# Shaping a minibinder against the repressor YtrA

The surface this binder covers on YtrA, an HTH-type transcriptional repressor from Gammaproteobacteria, is mostly helical, with a strand and loops alongside. An exposed methionine and prolines offer nonpolar footholds among serines and charged side chains.

Target: MFSLQPSSGIPIYQQIVDQVRSQIASGGLTAGASLPSVRSMASDLGVNPMTVSKAYSILERDEVVVRRPGVGMLVSQNTQSPTDLLKPKATELAESARALGMSRDQLLALVAIQWKGEDV

Starting binder, 92 residues: SNAERPSKEYQDLFADMHEGFLDALYEEMGGSEAAKKEREEAIEAFFWAFENVLEGSPEYKEFRRLASKAKTLDDYREIVRYLRSLLERAQQ

Folding the sequences together gives this model.
């Protein structure tokens, strides 16, 4: 199930990417499962199909899914560790933090604050 | 820019050409390292063009002309080269 928040400040294509990764991590989409077609997903979400096409191409680039011409996009069997699934998000966060002038320690502290349980 | 809601025809054409290229590239080159680089360049060009090429512009008319002929990977590569040329000119 995908839920978009247009006002969140996160581009729609990135929200789709993130939610596909989350469904794979939670077991909602299993290895070899087929994603909806670009047009079907676009229709279901009320977004233009180019937005979905971009999201799917990012997932393919990151080897989260495998393209099967004539069939669609299938969840990859080989890149589903929690580390692999989170690496692109971690890269984007680190790049953004550096662009804003944050130190590594400042970024780690921010992440620790958002992490429930340990930093009390 | 395309801040207005572009027509369904415009939206579908961009998506169809983007998906058509990626399908054709994968059929010919699979997941090779060369295919990965070519895919990244195409994604950048298609997304930039979708954000910047106005429906009704001469640039859109040329895109549509090339799209009408697209059948092979090389046809799709011609589209990608055209879109990249627009992006590169805009970055000057």
């Amino acid at each position: 199930m995908f839920s978009l928040q247009p006002s969140s400040g996160i581009p729609i294509y990135q929200q789709i990417v993130d939610q596909v990764r989350s469904q794979i991590a939670s077991g909602g989409l299993t290895a070899g499962a087929s994603l909806p077609s670009v047009r079907s997903m676009a229709s279901d979400l009320g977004v233009n199909p180019m937005t979905v096409s971009k999201a799917y191409s990012i997932l393919e680039r990151d080897e989260v899914v495998v393209r099967r011409p004539g069939v669609g996009m299938l969840v990859s069997q080989n890149t589903q560790s929690p580390t692999d699934l989170l690496k692109p998000k971690a890269t984007e966060l680190a790049e953004s933090a550096r662009a804003l002038g944050m130190s590594r320690d400042q970024l780690l502290a921010l992440v620790a604050i958002q992490w429930k349980g340990e930093d009390v | 820019s395309n801040a207005e809601r572009p027509s369904k025809e415009y939206q579908d054409l961009f998506a169809d050409m983007h998906e058509g290229f990626l399908d054709a590239l994968y059929e010919e080159m699979g997941g090779s390292e060369a295919a990965k680089k070519e895919r990244e360049e195409a994604i950048e060009a298609f997304f930039w063009a979708f954000e910047n090429v106005l429906e009704g512009s001469p640039e859109y008319k040329e895109f549509r002309r090339l799209a009408s002929k697209a059948k092979t990977l090389d046809d799709y590569r011609e589209i990608v080269r055209y879109l990249r040329s627009l992006l590169e000119r805009a970055q000057q």

The binder's first helix runs from the target's Pro49 and Met50, past Ser53, to Arg67 and Pro69. Its second helix adds contacts from Asn48 through to Glu63. Every structure and binding change here is computed, with nothing measured at the bench. Each mutant is built on, and compared with, the best design so far, called the reference. Edits always name binder residues.

Mutant 1. Ala15Arg/Glu19Leu/Phe46Tyr is predicted to be highly unfavorable. The model cannot place it reliably, so only the old contacts offer clues. The binder's Ala15 and Phe46 touch the target's Met50, while Glu19 hydrogen-bonds to target Ser53 and forms a salt bridge with Arg67. Leucine can make neither bond, and arginine may crowd the alanine's spot.

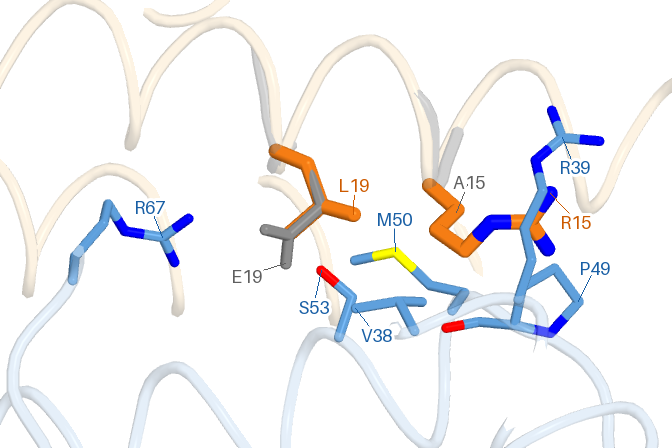
Glu19Leu and Ala15Arg laid onto the earlier pose, with old side chains gray, new ones orange, and target residues including Met50, Ser53 and Arg67 blue. Dashes in these pictures mark polar contacts in a single prediction; only those that persist from model to model count as bonds in the text.

Mutant 2. The Asp16Tyr/Leu22Lys variant shows far poorer predicted binding. Its pose is uncertain. Tyrosine gives up Asp16's salt bridge to the target's Arg39, and lysine puts a positive charge where Leu22 rested against the target's positive Arg67. Either could hurt.

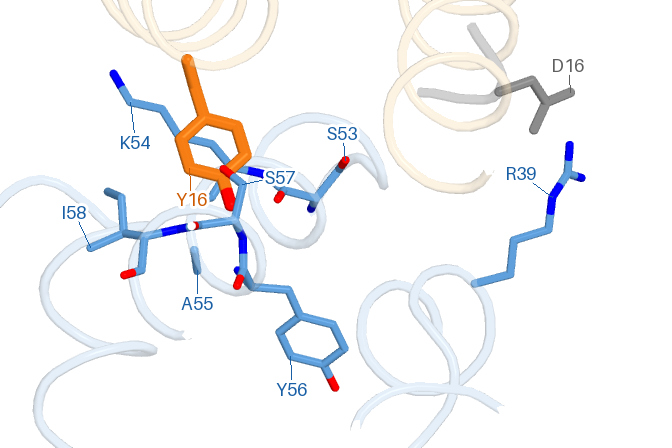
Asp16Tyr laid onto the earlier pose, with target Arg39 and Ser53 through Ile58.

Mutant 3. If Ser1Asp/His18Met/Glu40Lys is tested, it is expected to come out far behind the reference. No dependable complex emerges. The binder's Ser1 has no steady partner, but methionine cannot replace His18's hydrogen bond to target Ser53, and Lys40 may be repelled by target Arg61, which Glu40 touched.

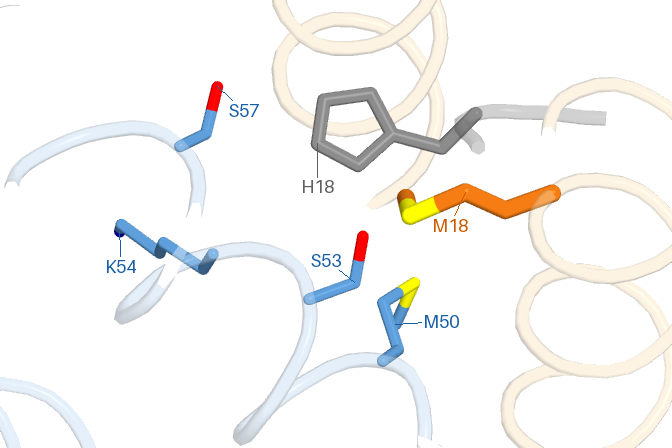
His18Met with target Met50, Ser53, Lys54 and Ser57.

Mutant 4. Leu22Tyr/Tyr26Ile is computed to be strongly unfavorable. Locally, little looks amiss: Tyr22 keeps the target's Arg67 and reaches Ser57, while Ile26 still meets Arg67 and Pro69. Elsewhere, despite some gains, the binder's Asp12 loses its salt bridge to target Arg39, His18 eases off Ser53, and Asp23 leaves Pro69. Perhaps the bulkier residue at 22 shifts the whole helix.

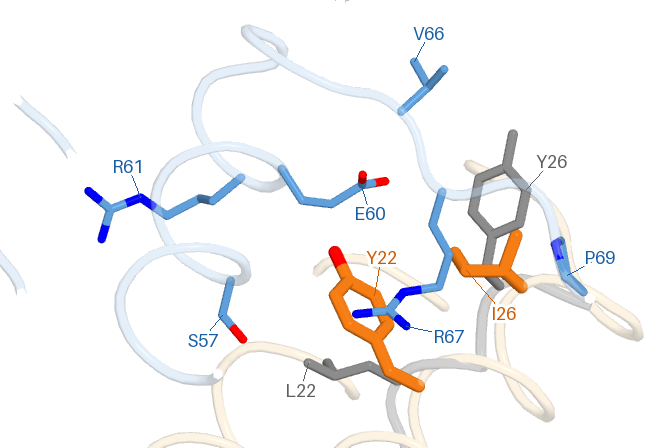
Tyr26Ile and Leu22Tyr with target Ser57, Glu60, Arg67 and Pro69.

Mutant 5. The His18Tyr/Glu27Ala/Glu51Asp variant shows better predicted binding and becomes the reference. Where His18 touched the target's Met50 and hydrogen-bonded to Ser53, the longer Tyr18 lies against Ser53 and bonds to Ser57. The binder's Phe47 picks up target Met50 and Ser53 as Phe46 lets go of Met50. Ala27 keeps the contact with target Pro69, and position 51 stays off the interface. Tyrosine's reach is an appealing explanation, but the edits arrive together and none can claim the gain.

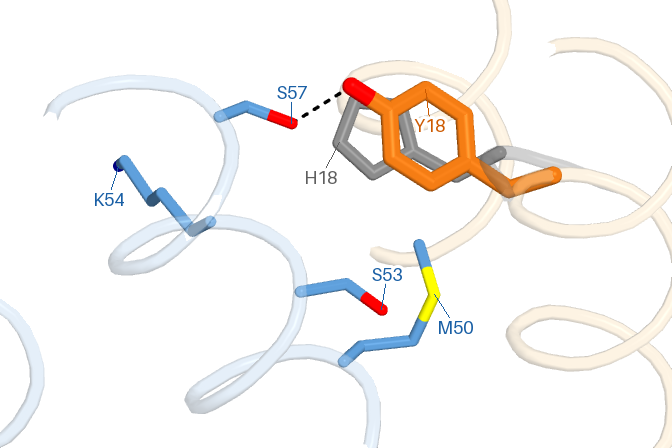
His18Tyr with target Met50, Ser53, Lys54 and Ser57.

Mutant 6. Asp16Thr/Leu22Gln/Glu40Asp should, by prediction, land far behind the reference. The docking is unreliable. The binder's Glu40 only grazed target Arg61, so suspicion falls on the others: threonine drops the salt bridge to target Arg39, and glutamine replaces the nonpolar leucine beside Arg67.

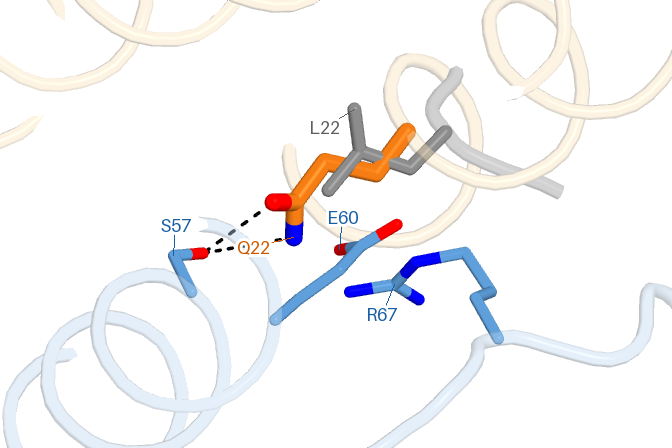
Leu22Gln with target Ser57, Glu60 and Arg67.

Mutant 7. Glu19Leu/Asp23Trp is modelled as very unfavorable. It finds no convincing position on the target. Both original acids form salt bridges with the target's Arg67, and Glu19 also bonds to Ser53. Hydrophobic replacements probably leave those groups without the partners they need.

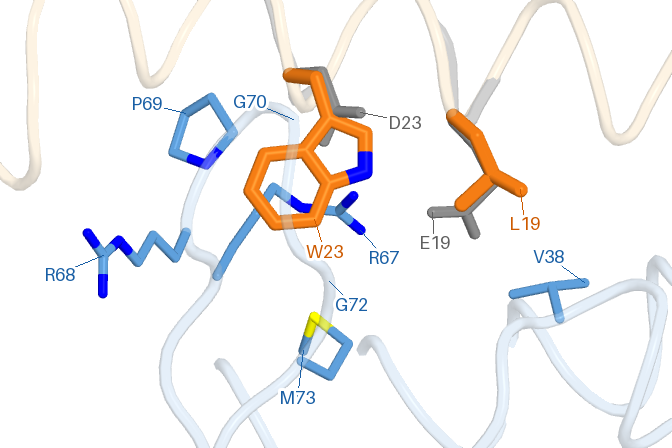
Asp23Trp and Glu19Leu laid onto the earlier pose, with target Val38, Arg67 and Pro69.

Mutant 8. The Leu22Tyr/Ala27Leu variant shows much poorer predicted binding. Its placement is in doubt. Both edits add bulk, beside the target's Arg67 and Pro69 respectively. Lysine, glutamine and tyrosine at binder position 22 have all appeared in losing mutants, suggesting that leucine's shape and nonpolar character suit it, though it is never changed alone.

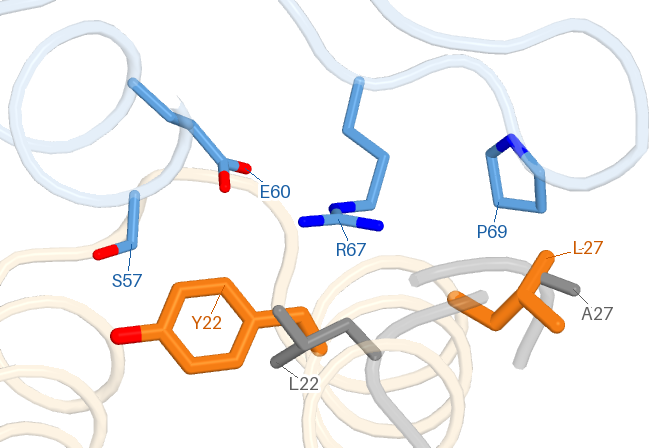
Leu22Tyr and Ala27Leu with target Ser57, Glu60, Arg67 and Pro69.

Mutant 9. If Tyr26Phe/Arg39Asn/Phe50Leu is tested, the prediction puts it far below the reference. There is no trustworthy pose to inspect. Phenylalanine lacks the hydroxyl that links Tyr26 to target Glu60, asparagine shortens the binder's Arg39 beside target Arg61, and leucine removes the ring covering target Asn48 and Met50. The blame cannot be divided.

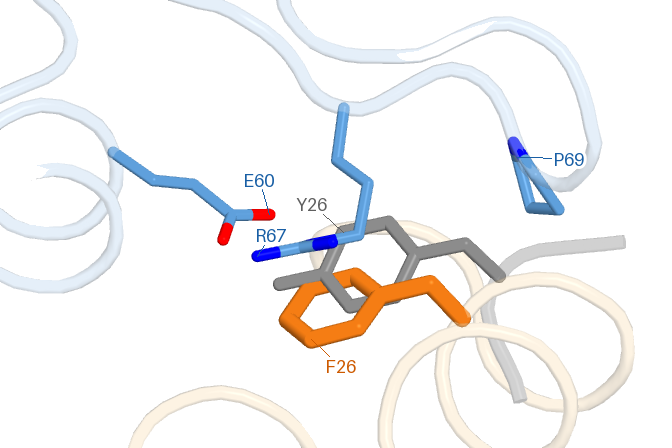
Tyr26Phe with target Glu60, Arg67 and Pro69.

Mutant 10. Ala15Leu/Tyr18Phe/Phe47Tyr is predicted to be markedly unfavorable. Leu15 extends alanine's contacts to the target's Val38 and Arg39, but the binder's Asp12 and Glu19 lose their packing against Arg39 and Val38 respectively. Phe18 touches target Met50 yet cannot bond to Ser57. Tyr47 keeps target Lys54 and loses Met50 and Ser53. As with mutant 1, the result fits a need for a small residue at 15, and as with mutant 3, a hydrogen-bonding one at 18.

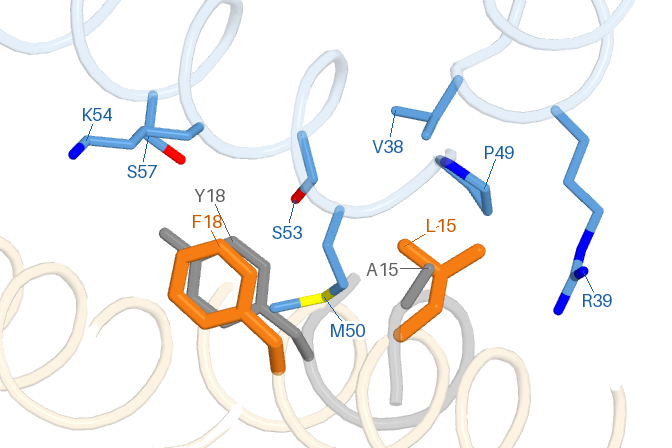
Ala15Leu and Tyr18Phe with target Val38, Arg39, Met50, Ser53 and Ser57.

Mutant 11. The Tyr10Lys/Tyr26Ala variant shows better predicted binding and takes over as the reference. Position 10 has no lasting target contact either way. Ala26 gives up tyrosine's packing and hydrogen bond with target Glu60 but still touches Arg67 and Pro69, and the binder's Arg39 now meets Glu60. Removing the ring may make room for that charge pair, though Lys10 could also contribute. The lost bond evidently can be spared here, so it may not explain mutant 9.

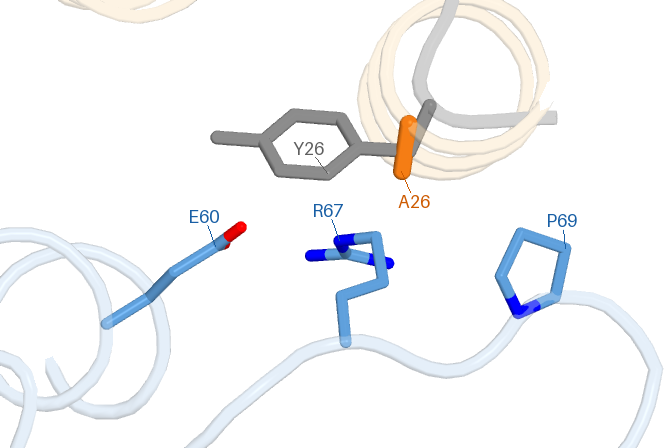
Tyr26Ala with target Glu60, Arg67 and Pro69.

Mutant 12. Glu28Ser/Lys36Ala/Arg64Lys is expected to finish far behind the reference. The modelled complex is unreliable. Of the residues replaced, only Lys36 steadily contacts the target, through a salt bridge to Glu63. That loss is the visible suspect, though the other edits could act indirectly.

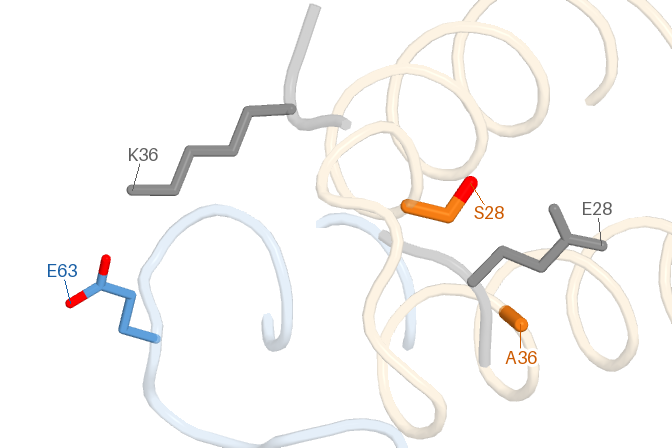
Lys36Ala and Glu28Ser laid onto the earlier pose, with target Glu63.

Mutant 13. Ala24Lys/Arg64Lys/Arg84Lys has essentially no predicted effect, and the reference stays. These positions, in the binder's first, third and fourth helices, make no steady target contact before or after. Arg64Lys thus looks an unlikely cause of the previous drop.

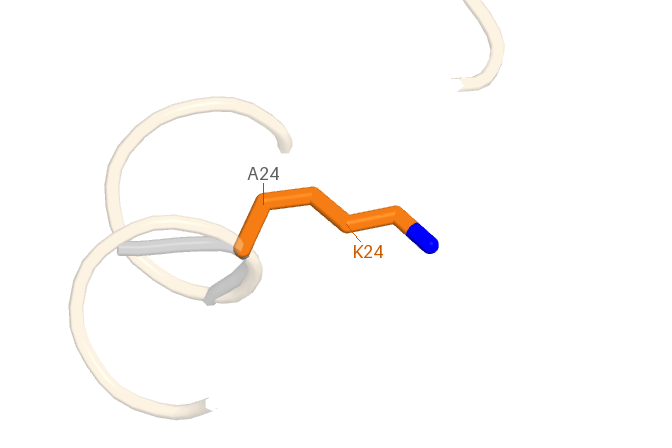
Ala24Lys, with no target residue close enough to draw.

Mutant 14. The Asn2Ala/Glu28Ser variant shows far poorer predicted binding. Its pose is unresolved, and the contacts do not explain why, since neither original residue holds on to the target. Glu28Ser also appears in mutant 12, which weakens the case against Lys36Ala there.

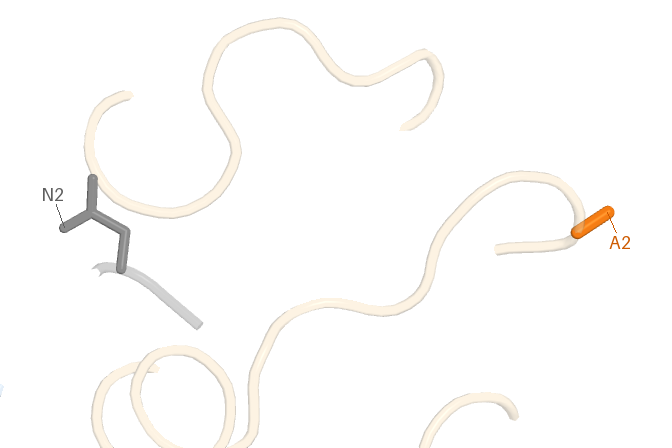
Asn2Ala laid onto the earlier pose, with no target residue in range.

Mutant 15. If Ala24Lys/Gly31Ser is tested, it is expected to come out about level with the reference, which is kept. Neither the helical position 24 nor the loop position 31 engages the target, before or after.

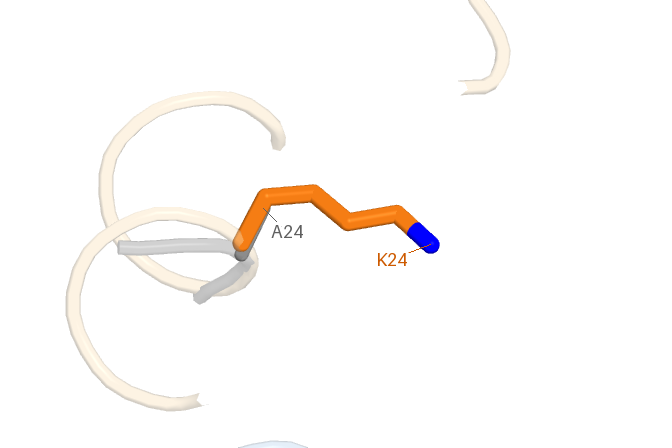
Ala24Lys, with no target residue near enough to show.

Mutant 16. Gly31Ser/Gly56Asn is computed to be roughly neutral and is not carried forward. Both glycines sit in binder loops without steady target contacts, and those loops seem to accept small polar side chains.

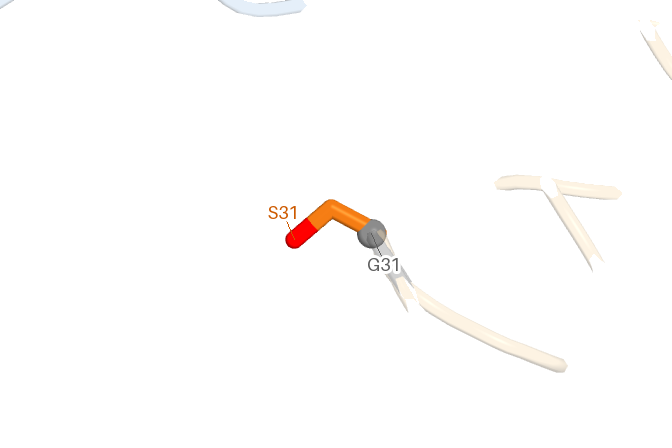
Gly31Ser, with the old binder laid onto the new pose and no target residue in range.

Mutant 17. The Gly31Ser/Glu33Ser variant shows largely unchanged predicted binding, so the reference stands. Position 33, early in the binder's second helix, also has no regular partner on the target, which may be why its charge can go.

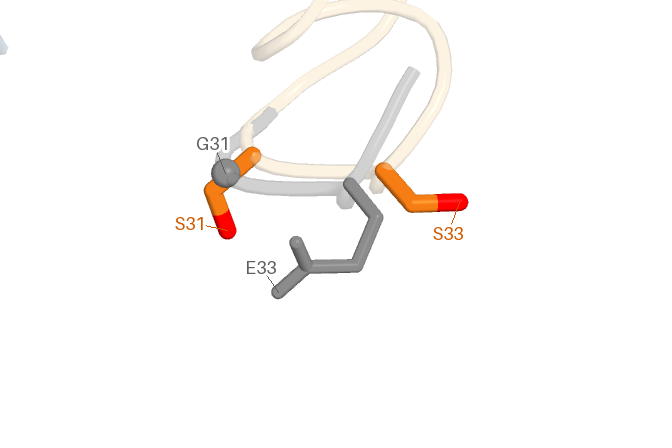
Gly31Ser and Glu33Ser, with no target residue close enough to draw.

The best design overall is mutant 11, carrying Tyr10Lys/His18Tyr/Tyr26Ala/Glu27Ala/Glu51Asp. It is predicted to bind far better than the start, with a confidently modelled interface in which the binder's Arg39 forms a salt bridge with target Glu60.

Final binder: SNAERPSKEKQDLFADMYEGFLDALAAEMGGSEAAKKEREEAIEAFFWAFDNVLEGSPEYKEFRRLASKAKTLDDYREIVRYLRSLLERAQQ

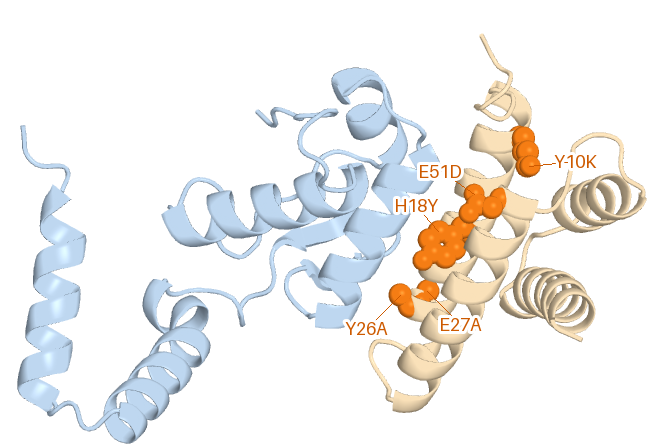
The final complex, with the target pale blue, the binder pale orange, and side chains that differ from the start as orange spheres.

So what does YtrA want? Because every mutant combines edits, the preferences are inferences. Around the target's Met50, the predictions favor nonpolar cover from binder Phe14, Phe47 and Phe50, with a small Ala15 against Pro49. Near target Ser53 and Ser57, they favor a hydrogen-bonding ring at binder position 18, tyrosine in the best design. Beside target Arg67 and Pro69, they favor binder Leu22 and alanines at 26 and 27.

They also favor matched charges: binder Asp12 and Asp16 for target Arg39, binder Glu19 and Asp23 for target Arg67, binder Arg39 for target Glu60, and, less certainly, binder Lys36 for target Glu63. On the binder, they argue against replacing those acids with uncharged residues, enlarging position 15, making position 22 polar or aromatic, and removing the hydrogen bond at 18. Most edits away from the interface change little in the predictions, but Glu28 is best left alone, for reasons the contacts do not reveal.